# Side-chain changes in a minibinder against RsfS

A strand-borne tryptophan, with acidic and nonpolar side chains around it, marks this site on RsfS, the ribosomal silencing factor from Pseudomonadota. Every gain, loss or lack of change described here was estimated by computation, as was every structure; none was measured.

Target sequence: MFQTSLEKIIICALEDIKGQDIVAVDTTTRSNFFDRVVIATGISNRQTRALAKSVIEKVKENNKVVIGVEGMETGEWVLVDCGDIICHVMTPSIREYYNLEELWDS

Starting binder, 81 residues: SLEARRAERLGILEMVHENLARQVAEYLKKPTGSPESEKIRKDIIHVLEDAYSPVSEIELKDTTAKDELKRKINEAIALLQ

A model of the two together, with the target as the first chain:
Amino acid sequence: MFQTSLEKIIICALEDIKGQDIVAVDTTTRSNFFDRVVIATGISNRQTRALAKSVIEKVKENNKVVIGVEGMETGEWVLVDCGDIICHVMTPSIREYYNLEELWDS
Amino acid sequence: SLEARRAERLGILEMVHENLARQVAEYLKKPTGSPESEKIRKDIIHVLEDAYSPVSEIELKDTTAKDELKRKINEAIALLQ
Repeated sequence: MFQTSLEKIIICALEDIKGQDIVAVDTTTRSNFFDRVVIATGISNRQTRALAKSVIEKVKENNKVVIGVEGMETGEWVLVDCGDIICHVMTPSIREYYNLEELWDS
Repeated sequence: SLEARRAERLGILEMVHENLARQVAEYLKKPTGSPESEKIRKDIIHVLEDAYSPVSEIELKDTTAKDELKRKINEAIALLQ
């Protein structure tokens, strides 16, 4: 397993805003377009948006590119495409029912 | 390419929905009618409705797969209503 500076940047950004249940999962067996998924929980749609914004800002501050952002309007589930790593930030109910960790681990 | 990248992001959402669809199917097999099962039903509907936003935001030239995922989400909601 190779851990990149991008992953450290994303995790630090999530921790700065007190993201919950932060998990990183290797996805190279399932995708050729990205290597890992980082998943975090925001306790509300407001915190979820703040977490996503923190990731976007910190990635850009480190001279890396955010390729796309989906779901920011509602903040229930925000997908931040950082290239080699996809960051998902979810409210607790979304995290519970979609169980992303199981999709790649199980 | 940018179009291929957007299609890959949609693929992630498709896998997530497939997992949730299995959970919906298992829910529907249970004997139901309690206040607890009614709350679970409503929670799943809200989760499905919330998933619609990131799907709709993906801008693809070929919308075939996106439209099919939207249809599957709506079908799951209809099954629970």

The binder met the target with two helices. From helix 1, R5 and R9 reached the target's D81, while L13 and V16 lay against its tryptophan, W77. Helix 2 ran from the target's Y97 and Y98 to its acidic stretch between E70 and E76. Each candidate carried one mutation and was compared with the template, meaning the best design up to that point.

1. R5G, in helix 1, was computed to be unfavorable. The arginine had formed a salt bridge with the target's D81, hydrogen-bonded to the backbone of F33 and G83, and rested against I67. Glycine has no side chain to do this work, although the candidate could not be placed reliably, so its contacts remained uncertain.

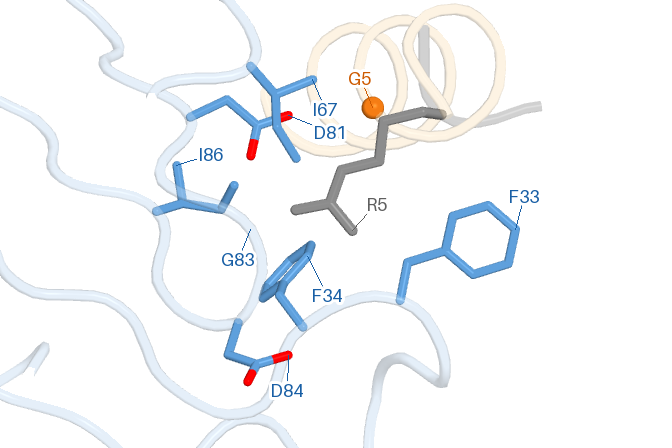
R5G laid onto the template's pose, with the old side chain gray, the new residue orange, and target residues including F33, D81 and G83 blue. Only one of the repeated predictions is pictured each time, with dashes for its possible hydrogen bonds; only those that persist from model to model count as bonds in the text.

2. With P54V, in helix 2, predicted affinity increased greatly. Valine touched the same target residues as proline: E70, G71 and W77. Proline lacks the amide hydrogen a helix normally uses, so the gain may have come from a more regular backbone. Nearby, the binder's H46 and D50 gained hydrogen bonds to the target's E76 and T74, respectively, though some packing was lost elsewhere. This candidate became the template.

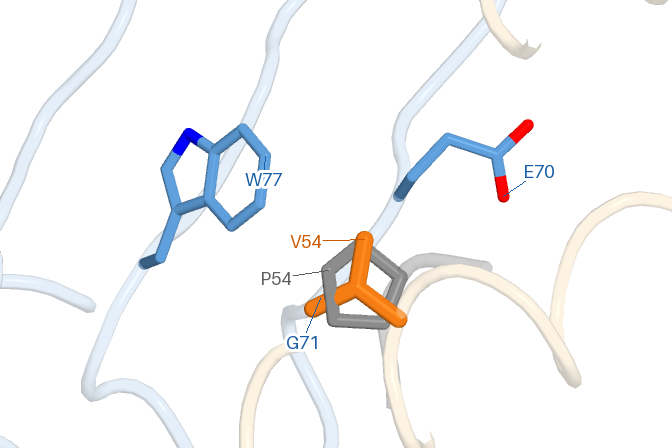
P54V beside the target's E70, G71 and W77.

3. The E57N candidate was predicted to bind more weakly. Despite lying near the target's acidic E70 and E73, this helix 2 glutamate had hydrogen-bonded to the backbone of G71. The shorter asparagine only grazed E70 and E73. Relief from charge repulsion apparently did not repay the lost bond and packing.

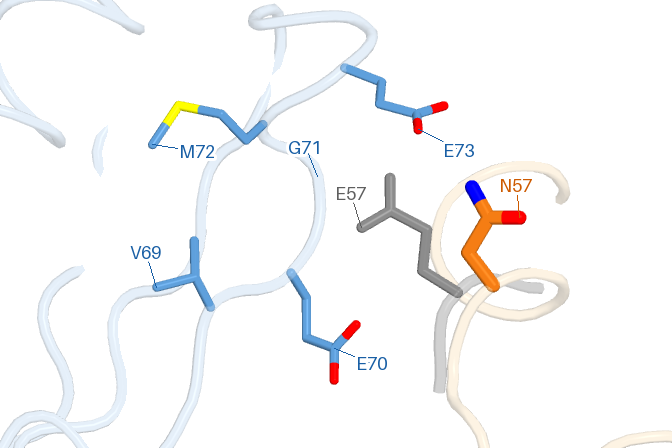
E57N with the target's V69 through E73.

4. D50V, in helix 2, made the modelled interaction much stronger. Aspartate had hydrogen-bonded to the target's T74, but placed a negative charge beside E76. Valine gave up that bond and nestled against E76 and I94. A compact, uncharged side chain probably suited this spot by removing repulsion while preserving packing. Several helix 1 contacts also rearranged, and V50 was carried forward.

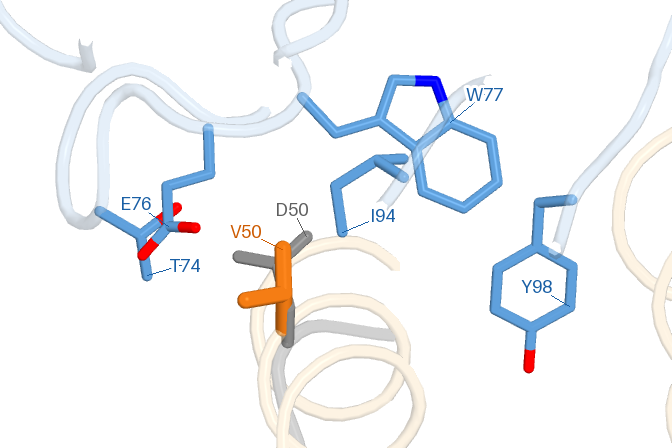
D50V among the target's T74, E76, W77 and I94.

5. E57M was far inferior by the score. Methionine leaned on the target's E73 but lacked glutamate's hydrogen bond to the G71 backbone. The pose shifted, and the binder's H17 lost a hydrogen bond to the target's Y98. Together with the asparagine result, this suggested that engaging the loop backbone mattered more here than removing a charge.

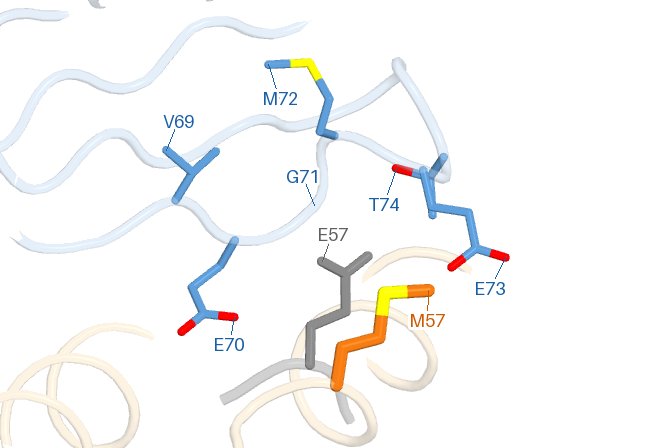
E57M alongside the target's E70, G71 and E73.

6. Predicted affinity increased with E8M, in helix 1. Glutamate's hydrogen bond to the target's S31 disappeared, while contact with F33 and F34 persisted. A flexible, nonpolar methionine was plausibly a better neighbor for those rings than a carboxylate. Among other gains and losses, the binder's I12 and M15 regained contact with the target's I86 and W104, respectively. M8 joined the template.

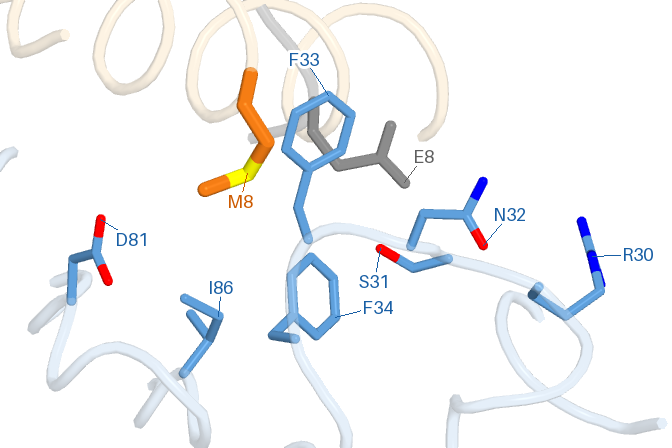
E8M next to the target's S31, F33 and F34.

7. M8Y weakened the modelled interaction. Tyrosine kept methionine's contacts with the target's F33 and F34 and even restored a hydrogen bond to S31. However, the binder's R5, R9 and I12 lost packing against the target's D81, L79 and I86, respectively. The rigid ring may have been accommodated at its neighbors' expense.

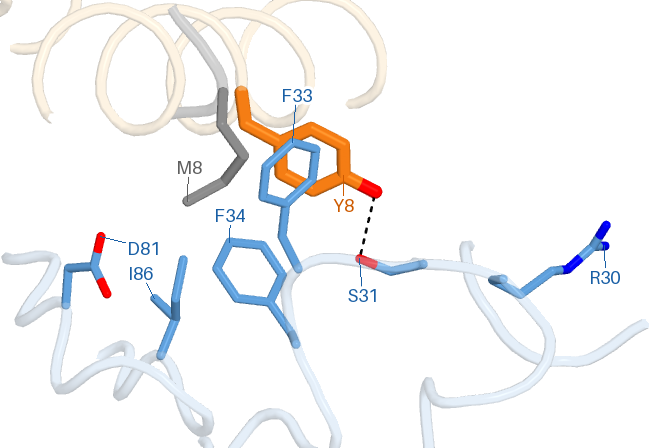
M8Y with the target's S31, F33, F34 and I86.

8. V50W was computed to be highly unfavorable. Where valine had touched the target's E76 and I94, tryptophan lay against W77. The backbone of the binder's V47 and A51 lost hydrogen bonds to the target's Y98, and the binder's L20 parted from the target's Y97. The indole was probably too bulky to let the helices seat as before.

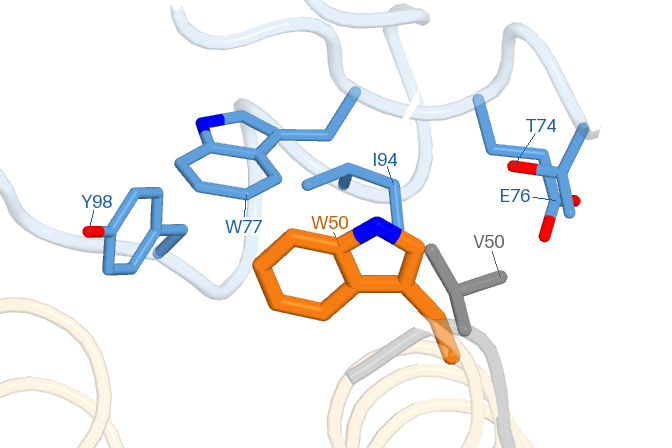
V50W amid the target's E76, W77, I94 and Y98.

9. S53G, in helix 2, left predicted affinity essentially unchanged. Serine had only brushed the target's T74, and glycine made no lasting contact, consistent with a position that contributed little. The template kept serine.

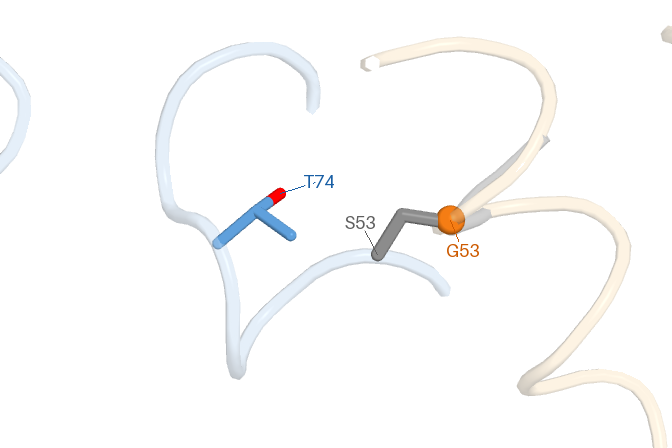
S53G near the target's T74.

10. The M8F candidate was inferior by the score. Like methionine, phenylalanine met the target's F33 and F34, but the binder's R5 lost packing against the target's D81 and G83. Both aromatic replacements had thus disturbed R5, suggesting that methionine's flexibility counted as well as its nonpolar character.

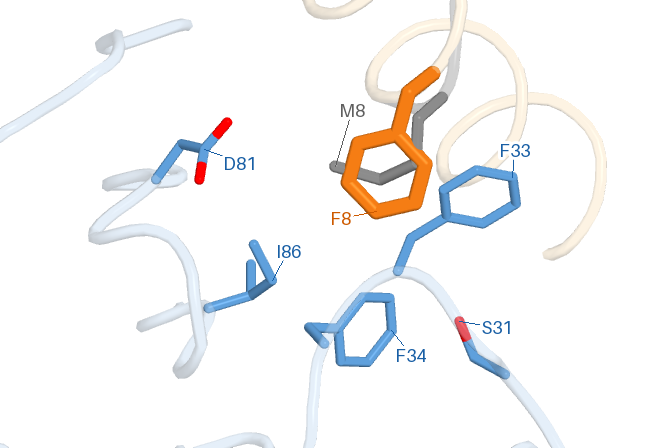
M8F beside the target's F33, F34 and D81.

11. With L13A, in helix 1, the binder was predicted to bind more tightly. Leucine had rested against the target's W77, whereas alanine scarcely reached it. The binder's M15 gained contact with the target's L103, while the binder's R5 and V54 lost some packing. These contacts did not readily explain the gain. A13 was carried forward.

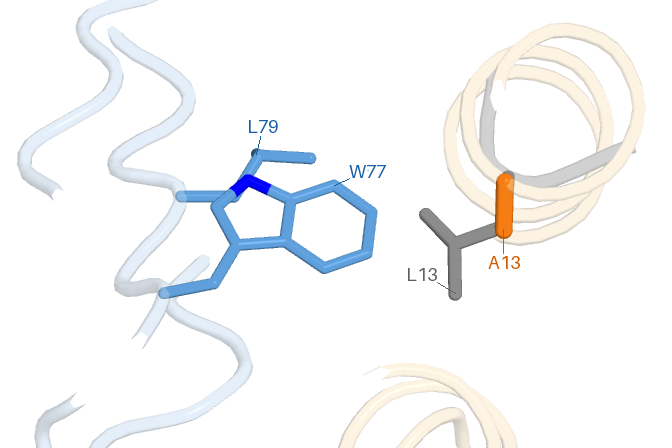
L13A facing the target's W77 and L79.

12. I58V, in the loop after helix 2, was computed to be about neutral. Both side chains touched the target's E70, so isoleucine's extra carbon seemed dispensable. The template retained I58.

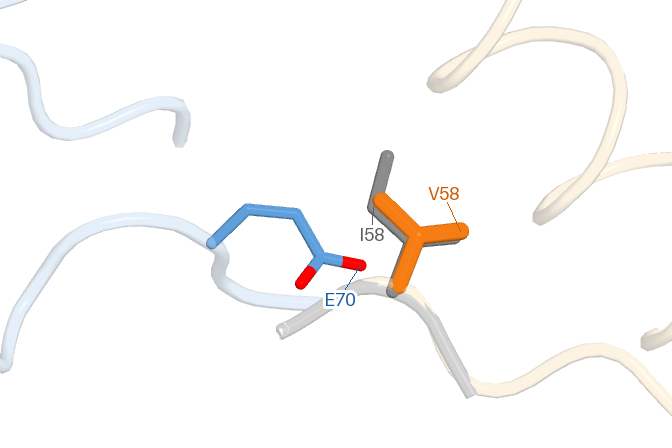
I58V next to the target's E70.

13. Predicted affinity decreased sharply with D43V, in helix 2. Aspartate had both hydrogen-bonded to the target's Y97 and lain against it. Valine did neither, making only a glancing contact with Y98. Losing hold of Y97 was the likely cost.

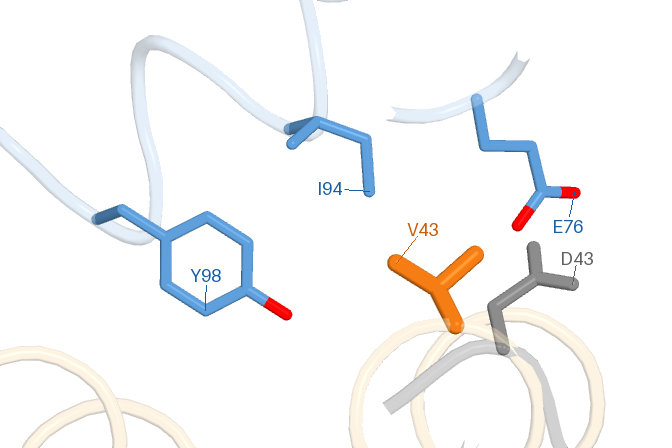
D43V, with the old binder laid onto the new pose, near the target's E76, I94 and Y98.

14. R5N made the modelled interaction much weaker. Asparagine found no stable partner, forfeiting the salt bridge to the target's D81 and the hydrogen bonds to its F33 and G83 backbone. Taken with the glycine result, this pointed to a need for arginine's reach and charged tip.

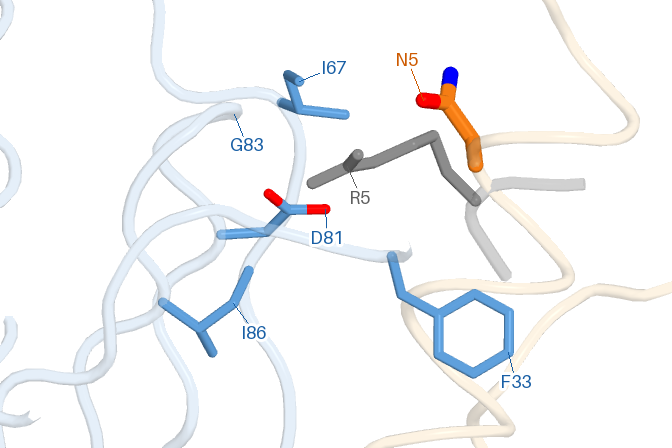
R5N with the target's F33, I67, D81 and G83.

15. D43M was about level with the template by the score. Methionine lost the hydrogen bond to the target's Y97 but stayed against that residue and also reached S93. Set beside the valine result, this suggested that sufficient packing around Y97 could stand in for the bond. The template kept D43.

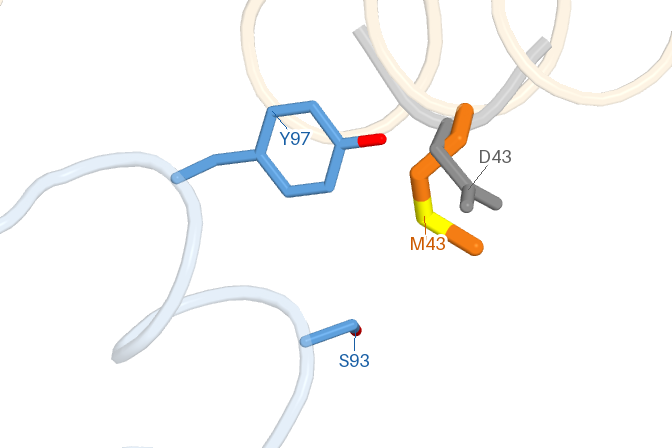
D43M beside the target's S93 and Y97.

16. M15I, in helix 1, made no appreciable difference to predicted affinity. Isoleucine, like methionine, met the target's L103 and W104, and the binder's N19 picked up contact with L103. Either nonpolar shape seemed acceptable to this patch, and M15 stayed.

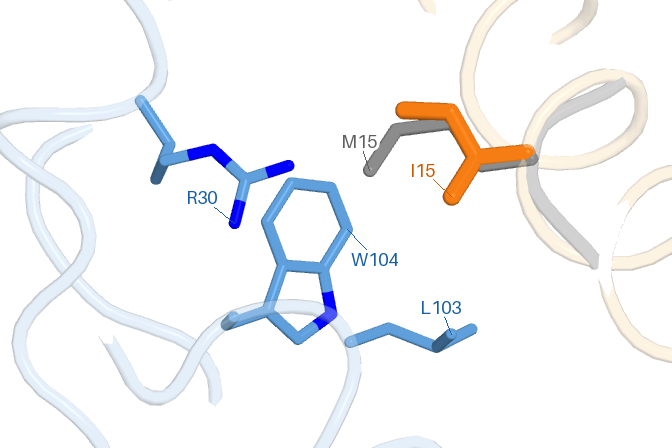
M15I with the target's R30, L103 and W104.

The best design overall was candidate 11, which combined P54V, D50V, E8M and L13A. It was predicted to bind far more tightly than the starting design, and its interface was modelled with confidence.

Final sequence: SLEARRAMRLGIAEMVHENLARQVAEYLKKPTGSPESEKIRKDIIHVLEVAYSVVSEIELKDTTAKDELKRKINEAIALLQ

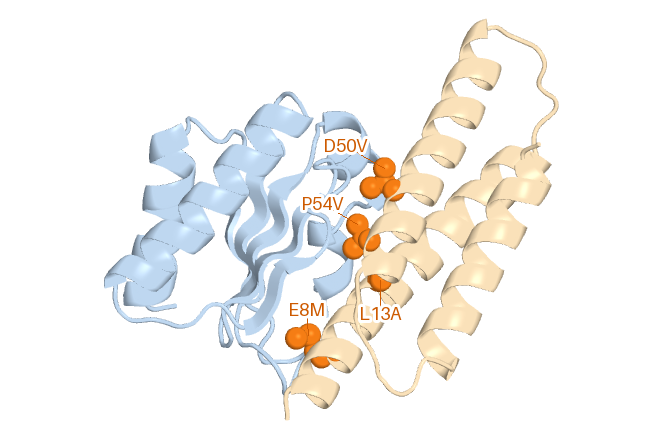
The whole final complex, with the target pale blue, the binder pale orange, and the side chains changed by E8M, L13A, D50V and P54V as orange spheres.

On helix 1, the predictions favored a long, positively charged anchor: arginine at binder position 5, reaching the target's D81 and nearby backbone. They preferred flexible methionine at position 8, against the target's F33 and F34, and alanine over leucine at 13. On helix 2, they favored compact valines at 50 and 54, a side chain at 43 able to stay on the target's Y97, and glutamate at 57 to bond with the target's loop backbone.

The binder's R9 added salt bridges, and its I12, V16, L20 and V47 covered nonpolar and aromatic target surface, though none of these was varied. Binder positions 15, 53 and 58 tolerated the replacements tried. The predictions argued against short residues at 5, aromatic rings at 8, valine at 43, aspartate or a bulky ring at 50, proline at 54, and removing the charge at 57 at the cost of its hydrogen bonding.